# Point mutations in a minibinder against an archaeal PCI domain protein

The starting design was a helical minibinder of 90 residues, directed at a PCI domain-containing protein from a Candidatus Lokiarchaeota archaeon.

Target sequence: MDANHFVRDLNDAKKLMRNEKYLDALCILNKLKEADKAGNFDYNLTHKLYQLISNSQSLYNQQRVLSVVKKISHEQRSISFIDLKEMLNKQENVELDEQILRREVEILILRSLLNCKIKGNDLVF

Starting binder sequence: MRRSADNADELAALREFLEENFPGFSEAEVERVVDRLRRSDDAEQVVSIAQRYFSEYLAGYLSGDDGPYFSDHELGVLLLVLAANRFLRR

This is the structural model for those sequences.
């Protein structure tokens, strides 16, 4: 893959991210990650690639967490992070350890997308 | 309590700063966060989380760790919460 093709695909991934299509963006970015392993691309392009992968993964995880937590909030008064992790894996096929899951929930609270309380190891609605 | 006009100017300046320095912020996201911070019962947890993350960021920086553990957007959200709360609670 030449550098012009690499840059075009990066821009396509950024466009998908602006439209909140993070899984589609990751599909492109993971292909670019494999091309980067085999190529001699500029370190600036490689750095941007890994930034976009990290940002897209976090934002995708936040979308999946938000979806699951909103459903639970209509059915239950609280849920533990352990149970939330299990539900996220089963319902959204996303596996996060508890520290990462807690961080994604806290960021959603900072963004005012979730209106719940964290009490110990539980989310309380 | 401060007059609405005084913190409105400061909040507008904060929005412009975030839009210029942290691309990807929308006016809708800023307004949502500010509106929640105006409600003091809701603000306590949000500010507490933001203060803890800011302390973690500073501790890493001062100990010589190479980087923030936040994306550019997340860092902007952190700054938004802390600055807006300061303007609303002065």
């Amino acid at each position: 893959m030449d550098a012009n093709h690499f840059v075009r695909d990066l821009n396509d991934a950024k466009k998908l991210m602006r439209n909140e299509k993070y899984l589609d963006a990751l599909c492109i970015l993971n292909k670019l990650k494999e091309a980067d392993k085999a190529g001699n691309f500029d370190y600036n392009l490689t750095h941007k690639l890994y930034q976009l992968i990290s940002n897209s993964q976090s934002l995708y995880n936040q979308q999946r967490v938000l979806s699951v937590v909103k459903k639970i909030s209509h059915e239950q008064r609280s849920i533990s992070f352990i149970d939330l992790k299990e539900m996220l894996n089963k319902q959204e096929n996303v596996e996060l350890d508890e520290q990462i899951l807690r961080r994604e929930v806290e960021i959603l609270i900072l963004r005012s997308l979730l209106n719940c309380k964290i009490k110990g190891n539980d989310l309380v609605f | 309590m401060r007059r609405s006009a005084d913190n409105a100017d400061e909040l507008a300046a904060l929005r412009e700063f975030l839009e210029e320095n942290f691309p990807g912020f929308s006016e809708a996201e800023v307004e949502r966060v500010v509106d929640r911070l105006r409600r003091s019962d809701d603000a306590e947890q949000v500010v507490s989380i933001a203060q803890r993350y800011f302390s973690e960021y500073l501790a890493g920086y001062l100990s010589g760790d190479d980087g923030p553990y936040f994306s550019d957007h997340e860092l902007g959200v952190l700054l938004l919460v802390l600055a807006a709360n300061r303007f609303l609670r002065r």

All structures were computed, and every effect on binding reported here is a prediction from those models rather than a measurement.

The binder sat mainly against the target helix bearing Arg103, Glu106, Ile107, Leu110 and Arg111, and against the loop after it. From binder helix 2, Glu29, Arg32 and Val33 gathered around target Arg111, while Arg36 reached the loop. From binder helix 3, Val46 and Ile49 lay on target Leu110, and Arg52 and Tyr53 engaged target Glu106. The binder's Tyr69 and Phe70, in a loop, and Glu74, in helix 4, met target Arg103.

Each candidate carried one mutation in the binder and was compared with the best design so far.

## 1. Glutamate 29 to glutamine

Changing glutamate 29 to glutamine gave a candidate predicted to bind more weakly. In helix 2, Glu29 had formed a salt bridge with target Arg111, which the similarly sized but neutral glutamine only grazed. Binder Arg32 also lost its hydrogen bond to the backbone of that arginine, suggesting that the charge pair helped hold its surroundings in place.

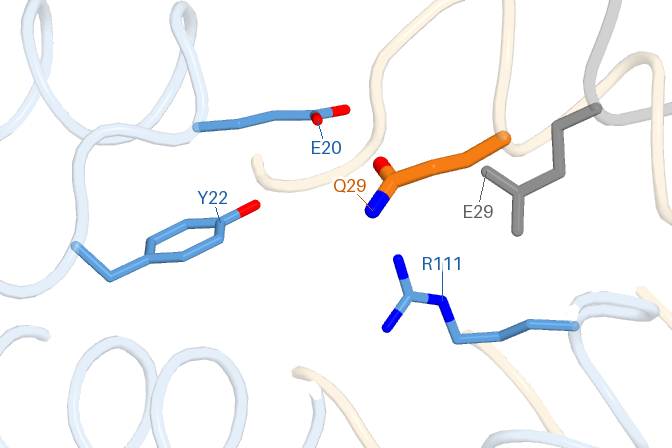
Glutamate 29 to glutamine near target Glu20, Tyr22 and Arg111, with the old side chain in gray, the new one in orange and target residues in blue. These views use one predicted model apiece and draw its polar contacts as dashes; only those that persist from model to model count as bonds in the text.

## 2. Phenylalanine 70 to aspartate

Mutating phenylalanine 70 to aspartate left predicted binding about the same, and the change was not kept. The loop phenylalanine had rested against target Arg103, whereas aspartate just brushed target Ser54. Binder Tyr69 lost its backbone hydrogen bond to target Arg103, but binder Asp72 gained a hydrogen bond to target Asn55, which may have compensated.

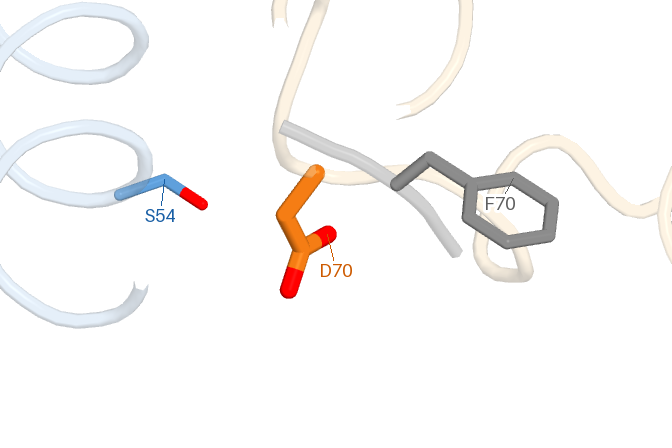
Phenylalanine 70 to aspartate beside target Ser54, with the old binder superimposed on the new pose.

## 3. Isoleucine 49 to tyrosine

The mutation of isoleucine 49 to tyrosine was expected to hurt binding. From helix 3, isoleucine had packed against target Glu106 and Leu110. Tyrosine kept both and also reached target Ile109, while binder Arg36 lost a hydrogen bond to target Asn115. The wider contact brought no benefit, perhaps because a long, rigid ring fitted this spot less well than a compact aliphatic group.

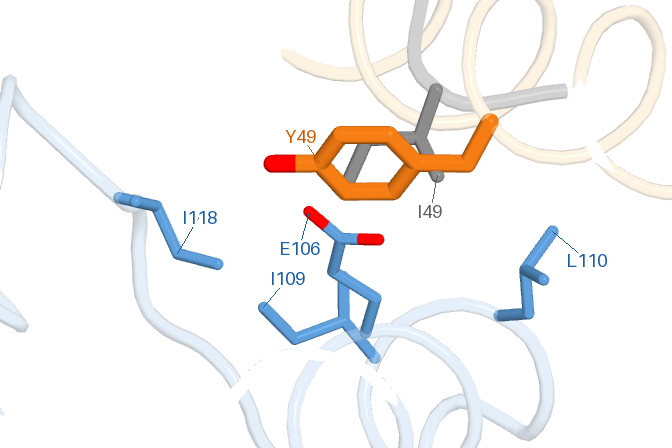
Isoleucine 49 to tyrosine among target Glu106, Ile109, Leu110 and Ile118.

## 4. Arginine 32 to glutamine

With arginine 32 changed to glutamine, the binder was predicted to bind more weakly. Despite lying near the like charge of target Arg111, this helix 2 arginine had hydrogen-bonded to that residue's backbone and packed on target Ser112 and Leu113. The shorter glutamine made no lasting contact, and binder Glu29 and Val33 lost their hold on target Arg111. New contacts elsewhere apparently did not make up the loss.

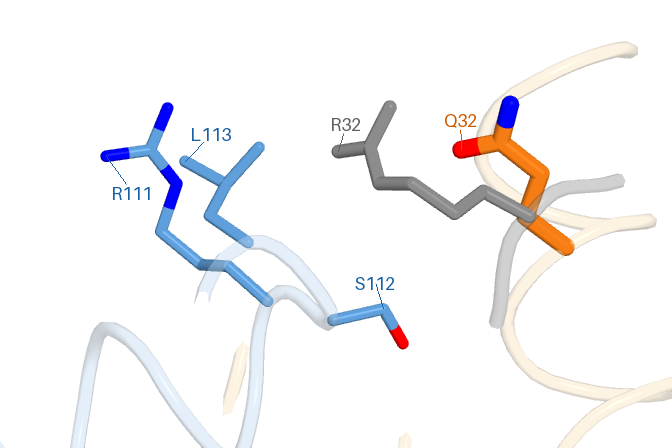
Arginine 32 to glutamine near target Arg111, Ser112 and Leu113.

## 5. Glutamate 29 to lysine

Weaker binding was predicted for the mutation of glutamate 29 to lysine. Reversing the charge removed the salt bridge with target Arg111, and lysine found no stable partner on the target. As with glutamine at this position, binder Arg32 lost its hydrogen bond to the target backbone, again pointing to a supporting role for the acid.

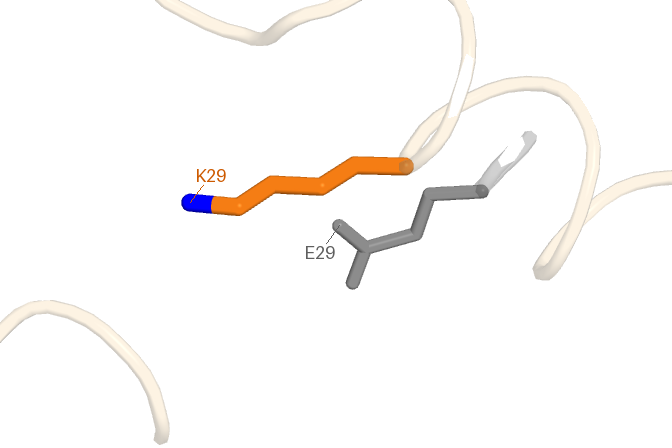
Glutamate 29 to lysine, with the old binder superimposed on the new pose and no target residue near enough to be drawn.

## 6. Arginine 32 to isoleucine

Replacing arginine 32 with isoleucine was expected to hurt. Isoleucine has no side-chain hydrogen-bond donor to offer the backbone of target Arg111, and of the arginine's packing only a light touch on target Ser112 remained. Binder Arg36 also lost its hydrogen bonds to target Leu114 and Asn115. A short hydrophobic side chain seemed a poor substitute for a long polar one here.

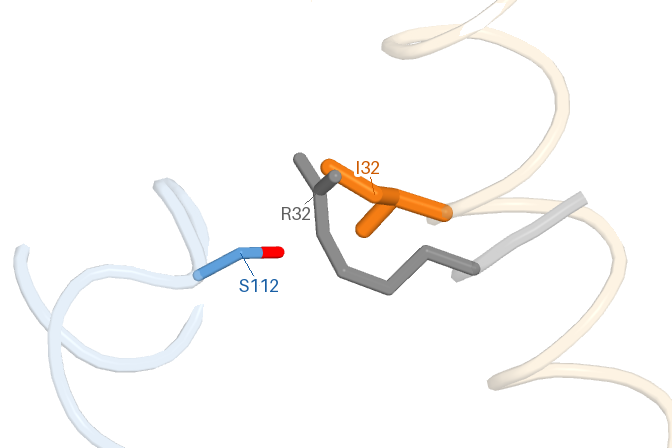
Arginine 32 to isoleucine beside target Ser112, with the old binder superimposed on the new pose.

## 7. Arginine 32 to tyrosine

The candidate changing arginine 32 to tyrosine was predicted to bind far more weakly. The ring packed on target Ser112 but did not reproduce the hydrogen bond to the backbone of target Arg111. The binder shifted on the target, and its Glu29 and Val33 lost their contacts with that arginine. Together, the substitutions at position 32 suggested a need for arginine's combination of reach, flexibility and hydrogen bonding.

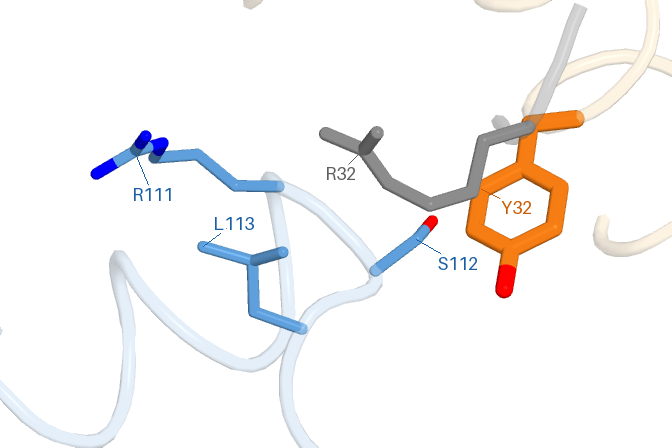
Arginine 32 to tyrosine near target Arg111, Ser112 and Leu113.

## 8. Glutamate 29 to arginine

Mutating glutamate 29 to arginine produced a binder predicted to bind more weakly. A positive charge now stood near target Arg111 in place of the salt bridge, and binder Arg32 again lost its hydrogen bond to the target backbone. Since neutral glutamine had also been unfavorable, the missing negative charge was a likelier common cause than repulsion alone.

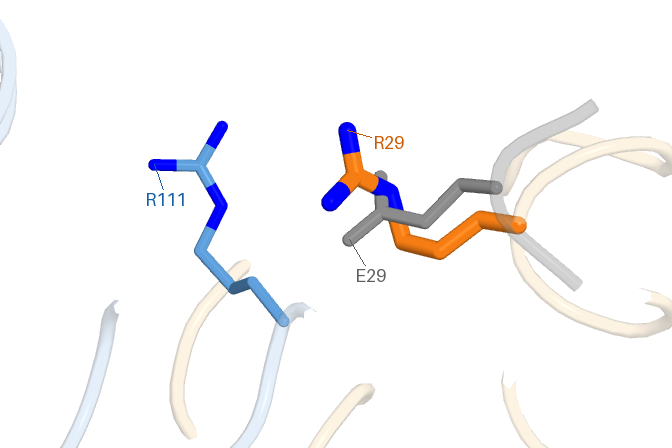
Glutamate 29 to arginine beside target Arg111.

## 9. Arginine 36 to tyrosine

Changing arginine 36 to tyrosine was expected to make little difference, so the starting design remained the best design so far. From helix 2, the arginine had hydrogen-bonded to target Asn115 and the backbones of target Ile109 and Leu114. Tyrosine kept only the packing on target Ser112. Either those bonds contributed little, or new salt bridges offset them, from binder Asp42 to target Lys117 and from binder Asp72 to target Lys48.

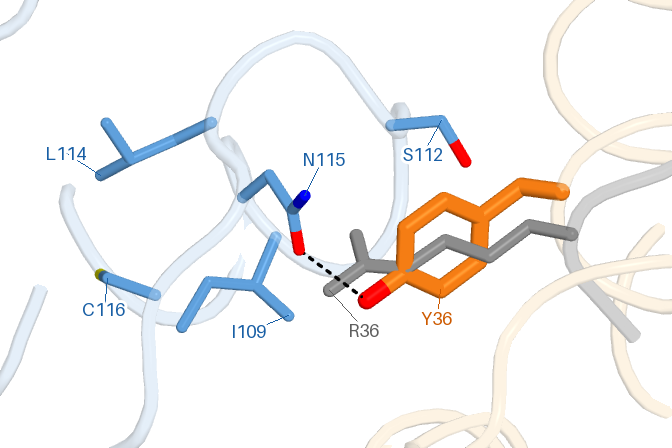
Arginine 36 to tyrosine near target Ile109, Ser112, Leu114 and Asn115.

## 10. Valine 33 to tryptophan

Far weaker binding was predicted when valine 33 was mutated to tryptophan. The small helix 2 valine had lain against target Arg111, whereas the indole packed on target Leu110. Both the salt bridge from binder Glu29 and the hydrogen bond from binder Arg32 to target Arg111 disappeared. The bulky ring probably left too little room for that close arrangement.

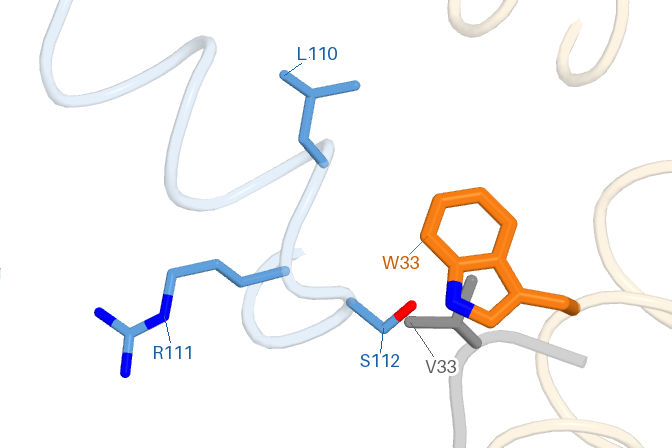
Valine 33 to tryptophan near target Leu110, Arg111 and Ser112.

## 11. Valine 46 to threonine

The mutation of valine 46 to threonine was predicted to make the binder bind more tightly, and this candidate became the best design so far. Threonine has nearly the shape of valine, with a hydroxyl replacing a methyl group, and it kept the helix 3 contact with target Leu110. Binder Arg36 lost hydrogen bonds to target Ile109 and Asn115, and binder Phe70 came away from target Arg103. The contacts did not explain the improvement.

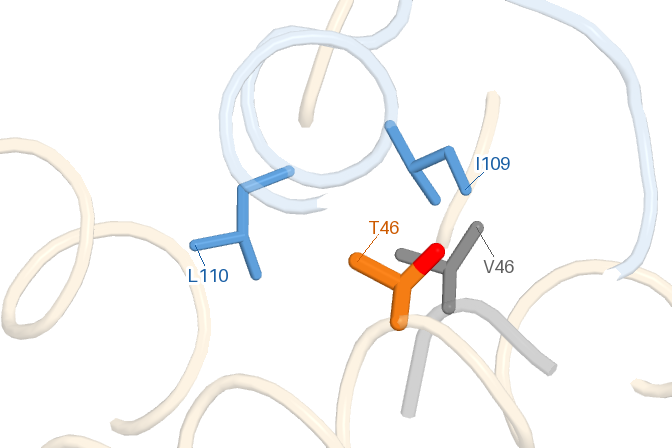
Valine 46 to threonine beside target Ile109 and Leu110.

## 12. Arginine 36 to asparagine

In the design carrying Thr46, changing arginine 36 to asparagine had no clear effect on predicted binding and was not retained. Asparagine still packed on target Ser112 but lacked the arginine's hydrogen bond to the backbone of target Leu114. With no compensating contact this time, the result suggested that hydrogen bonds from position 36 mattered little.

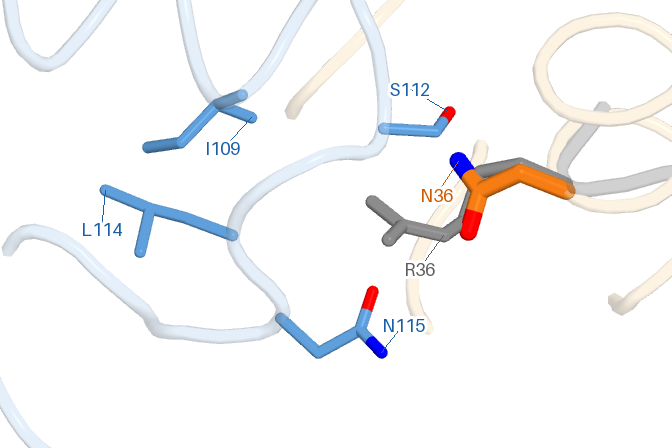
Arginine 36 to asparagine near target Ile109, Ser112, Leu114 and Asn115.

## 13. Asparagine 21 to serine

Mutating asparagine 21 to serine was expected neither to help nor to hurt, and asparagine was kept. Neither residue made a persistent contact with the target from this position in helix 1. An exchange of small polar side chains outside the interface plausibly had little to alter.

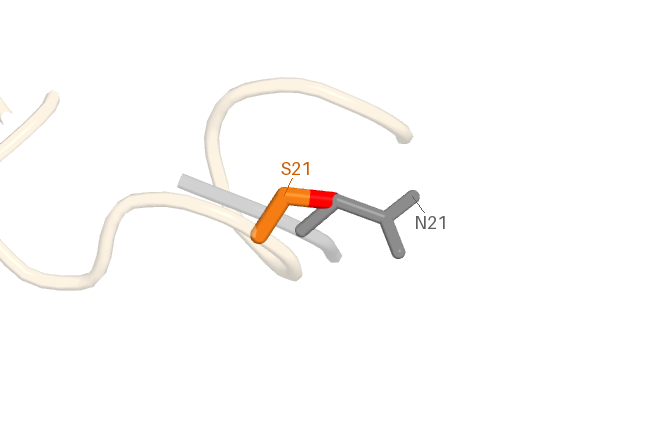
Asparagine 21 to serine, with no target residue near enough to be drawn.

## 14. Tyrosine 69 to asparagine

Changing tyrosine 69 to asparagine was expected to help, and it joined Thr46 in the best design so far. The loop tyrosine had by then been resting on target Ser54. With asparagine, the residue's backbone hydrogen-bonded to target Arg103, as it had in the starting design. Binder Pro23 gained contacts with target Gln51 and Asn55, while binder Gln45 lost contacts along target residues 116 to 118. The smaller side chain may have let the binder settle toward the target helix bearing Asn55.

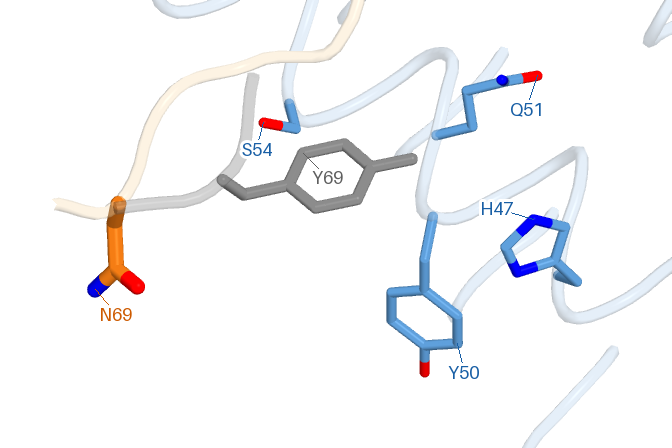
Tyrosine 69 to asparagine near target His47, Tyr50, Gln51 and Ser54.

## 15. Aspartate 42 to threonine

A candidate with aspartate 42 mutated to threonine was predicted to bind more weakly and was set aside. Neither side chain held a steady contact with the target from helix 3. Nevertheless, binder Pro23 lost its contacts with target Gln51 and Asn55, and binder Gln45 lost a hydrogen bond to target Lys117, although binder Glu74 gained one to target Ser58. The effect seemed indirect, and its origin was unclear.

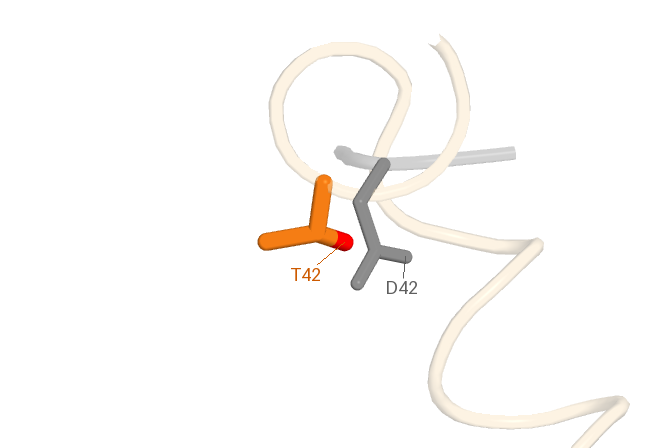
Aspartate 42 to threonine, with no target residue lying within drawing range.

## 16. Proline 23 to tyrosine

With proline 23 changed to tyrosine, the binder was predicted to bind more tightly, and this became the best design so far. The loop proline had touched target Gln51 and Leu52 and made a backbone hydrogen bond to target Asn55. Tyrosine instead packed on target Met17, Asn55 and Leu59 and hydrogen-bonded to the backbones of target Met17 and Arg18. Binder Ser71 also replaced His73 in packing on target Asn55. The gain probably came from a ring that covered nonpolar surface while carrying its hydroxyl to a further target helix.

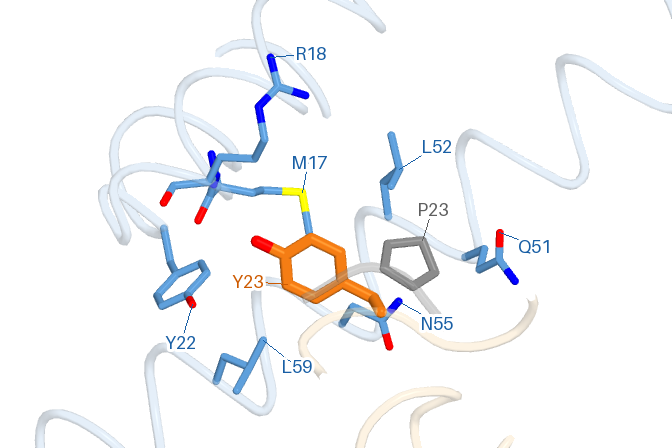
Proline 23 to tyrosine among target Met17, Arg18, Asn55 and Leu59.

## 17. Tyrosine 53 to arginine

Predicted binding was essentially unchanged by mutating tyrosine 53 to arginine, and tyrosine was retained. From helix 3, it had packed on target Arg103 and Glu106 and hydrogen-bonded to the latter. Arginine still packed on target Arg103 and formed a salt bridge with target Glu106, while binder Gln45 gained contacts with target Lys117 and Ile118. The two side chains appeared to do much the same job by different chemistry.

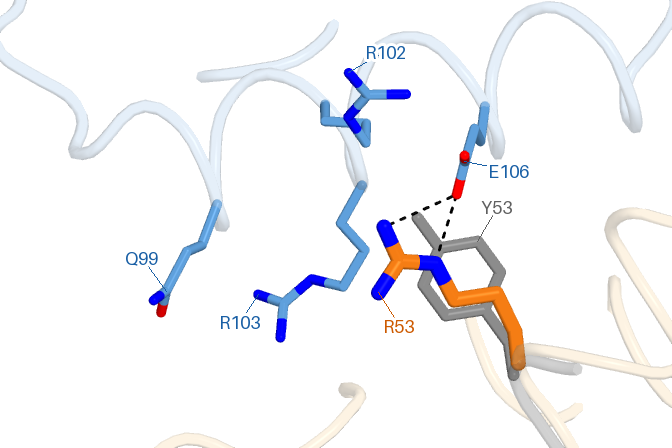
Tyrosine 53 to arginine near target Gln99, Arg102, Arg103 and Glu106.

## The final design and what the target favors

The best design overall combined valine 46 to threonine, tyrosine 69 to asparagine and proline 23 to tyrosine. It was predicted to bind far more tightly than the starting design, and its interface was modeled with confidence.

Final binder sequence: MRRSADNADELAALREFLEENFYGFSEAEVERVVDRLRRSDDAEQTVSIAQRYFSEYLAGYLSGDDGPNFSDHELGVLLLVLAANRFLRR

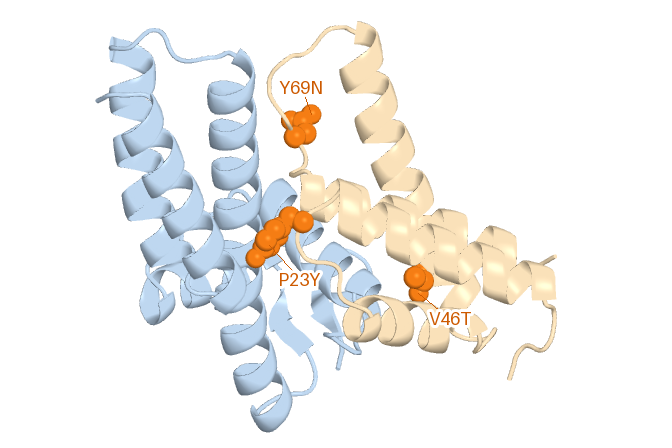
The final complex, with the target in pale blue, the binder in pale orange and the side chains that differ from the start as orange spheres.

The predictions favored a binder that closely surrounded target Arg111, using an acid at position 29, arginine at 32 and a small side chain at 33. Against target Leu110 they favored compact, branched residues, threonine at binder position 46 and isoleucine at 49. In the binder's loops, they favored tyrosine at 23, reaching target Met17, Arg18 and Leu59, and asparagine over tyrosine at 69.

Target Glu106 accepted either tyrosine or arginine at binder position 53, and binder positions 21, 36 and 70 tolerated the substitutions tried. Binder Arg52 and Glu74 formed salt bridges with target Glu106 and Arg103, respectively, and binder Val77 lay on target Ile107, Leu110 and Arg111, but their importance was not tested.

The predictions argued against removing or reversing the charge at binder position 29, replacing Arg32, or exchanging Asp42 for threonine. They also disfavored large aromatic rings at positions 32, 33 and 49, where the binder already lay close against the target.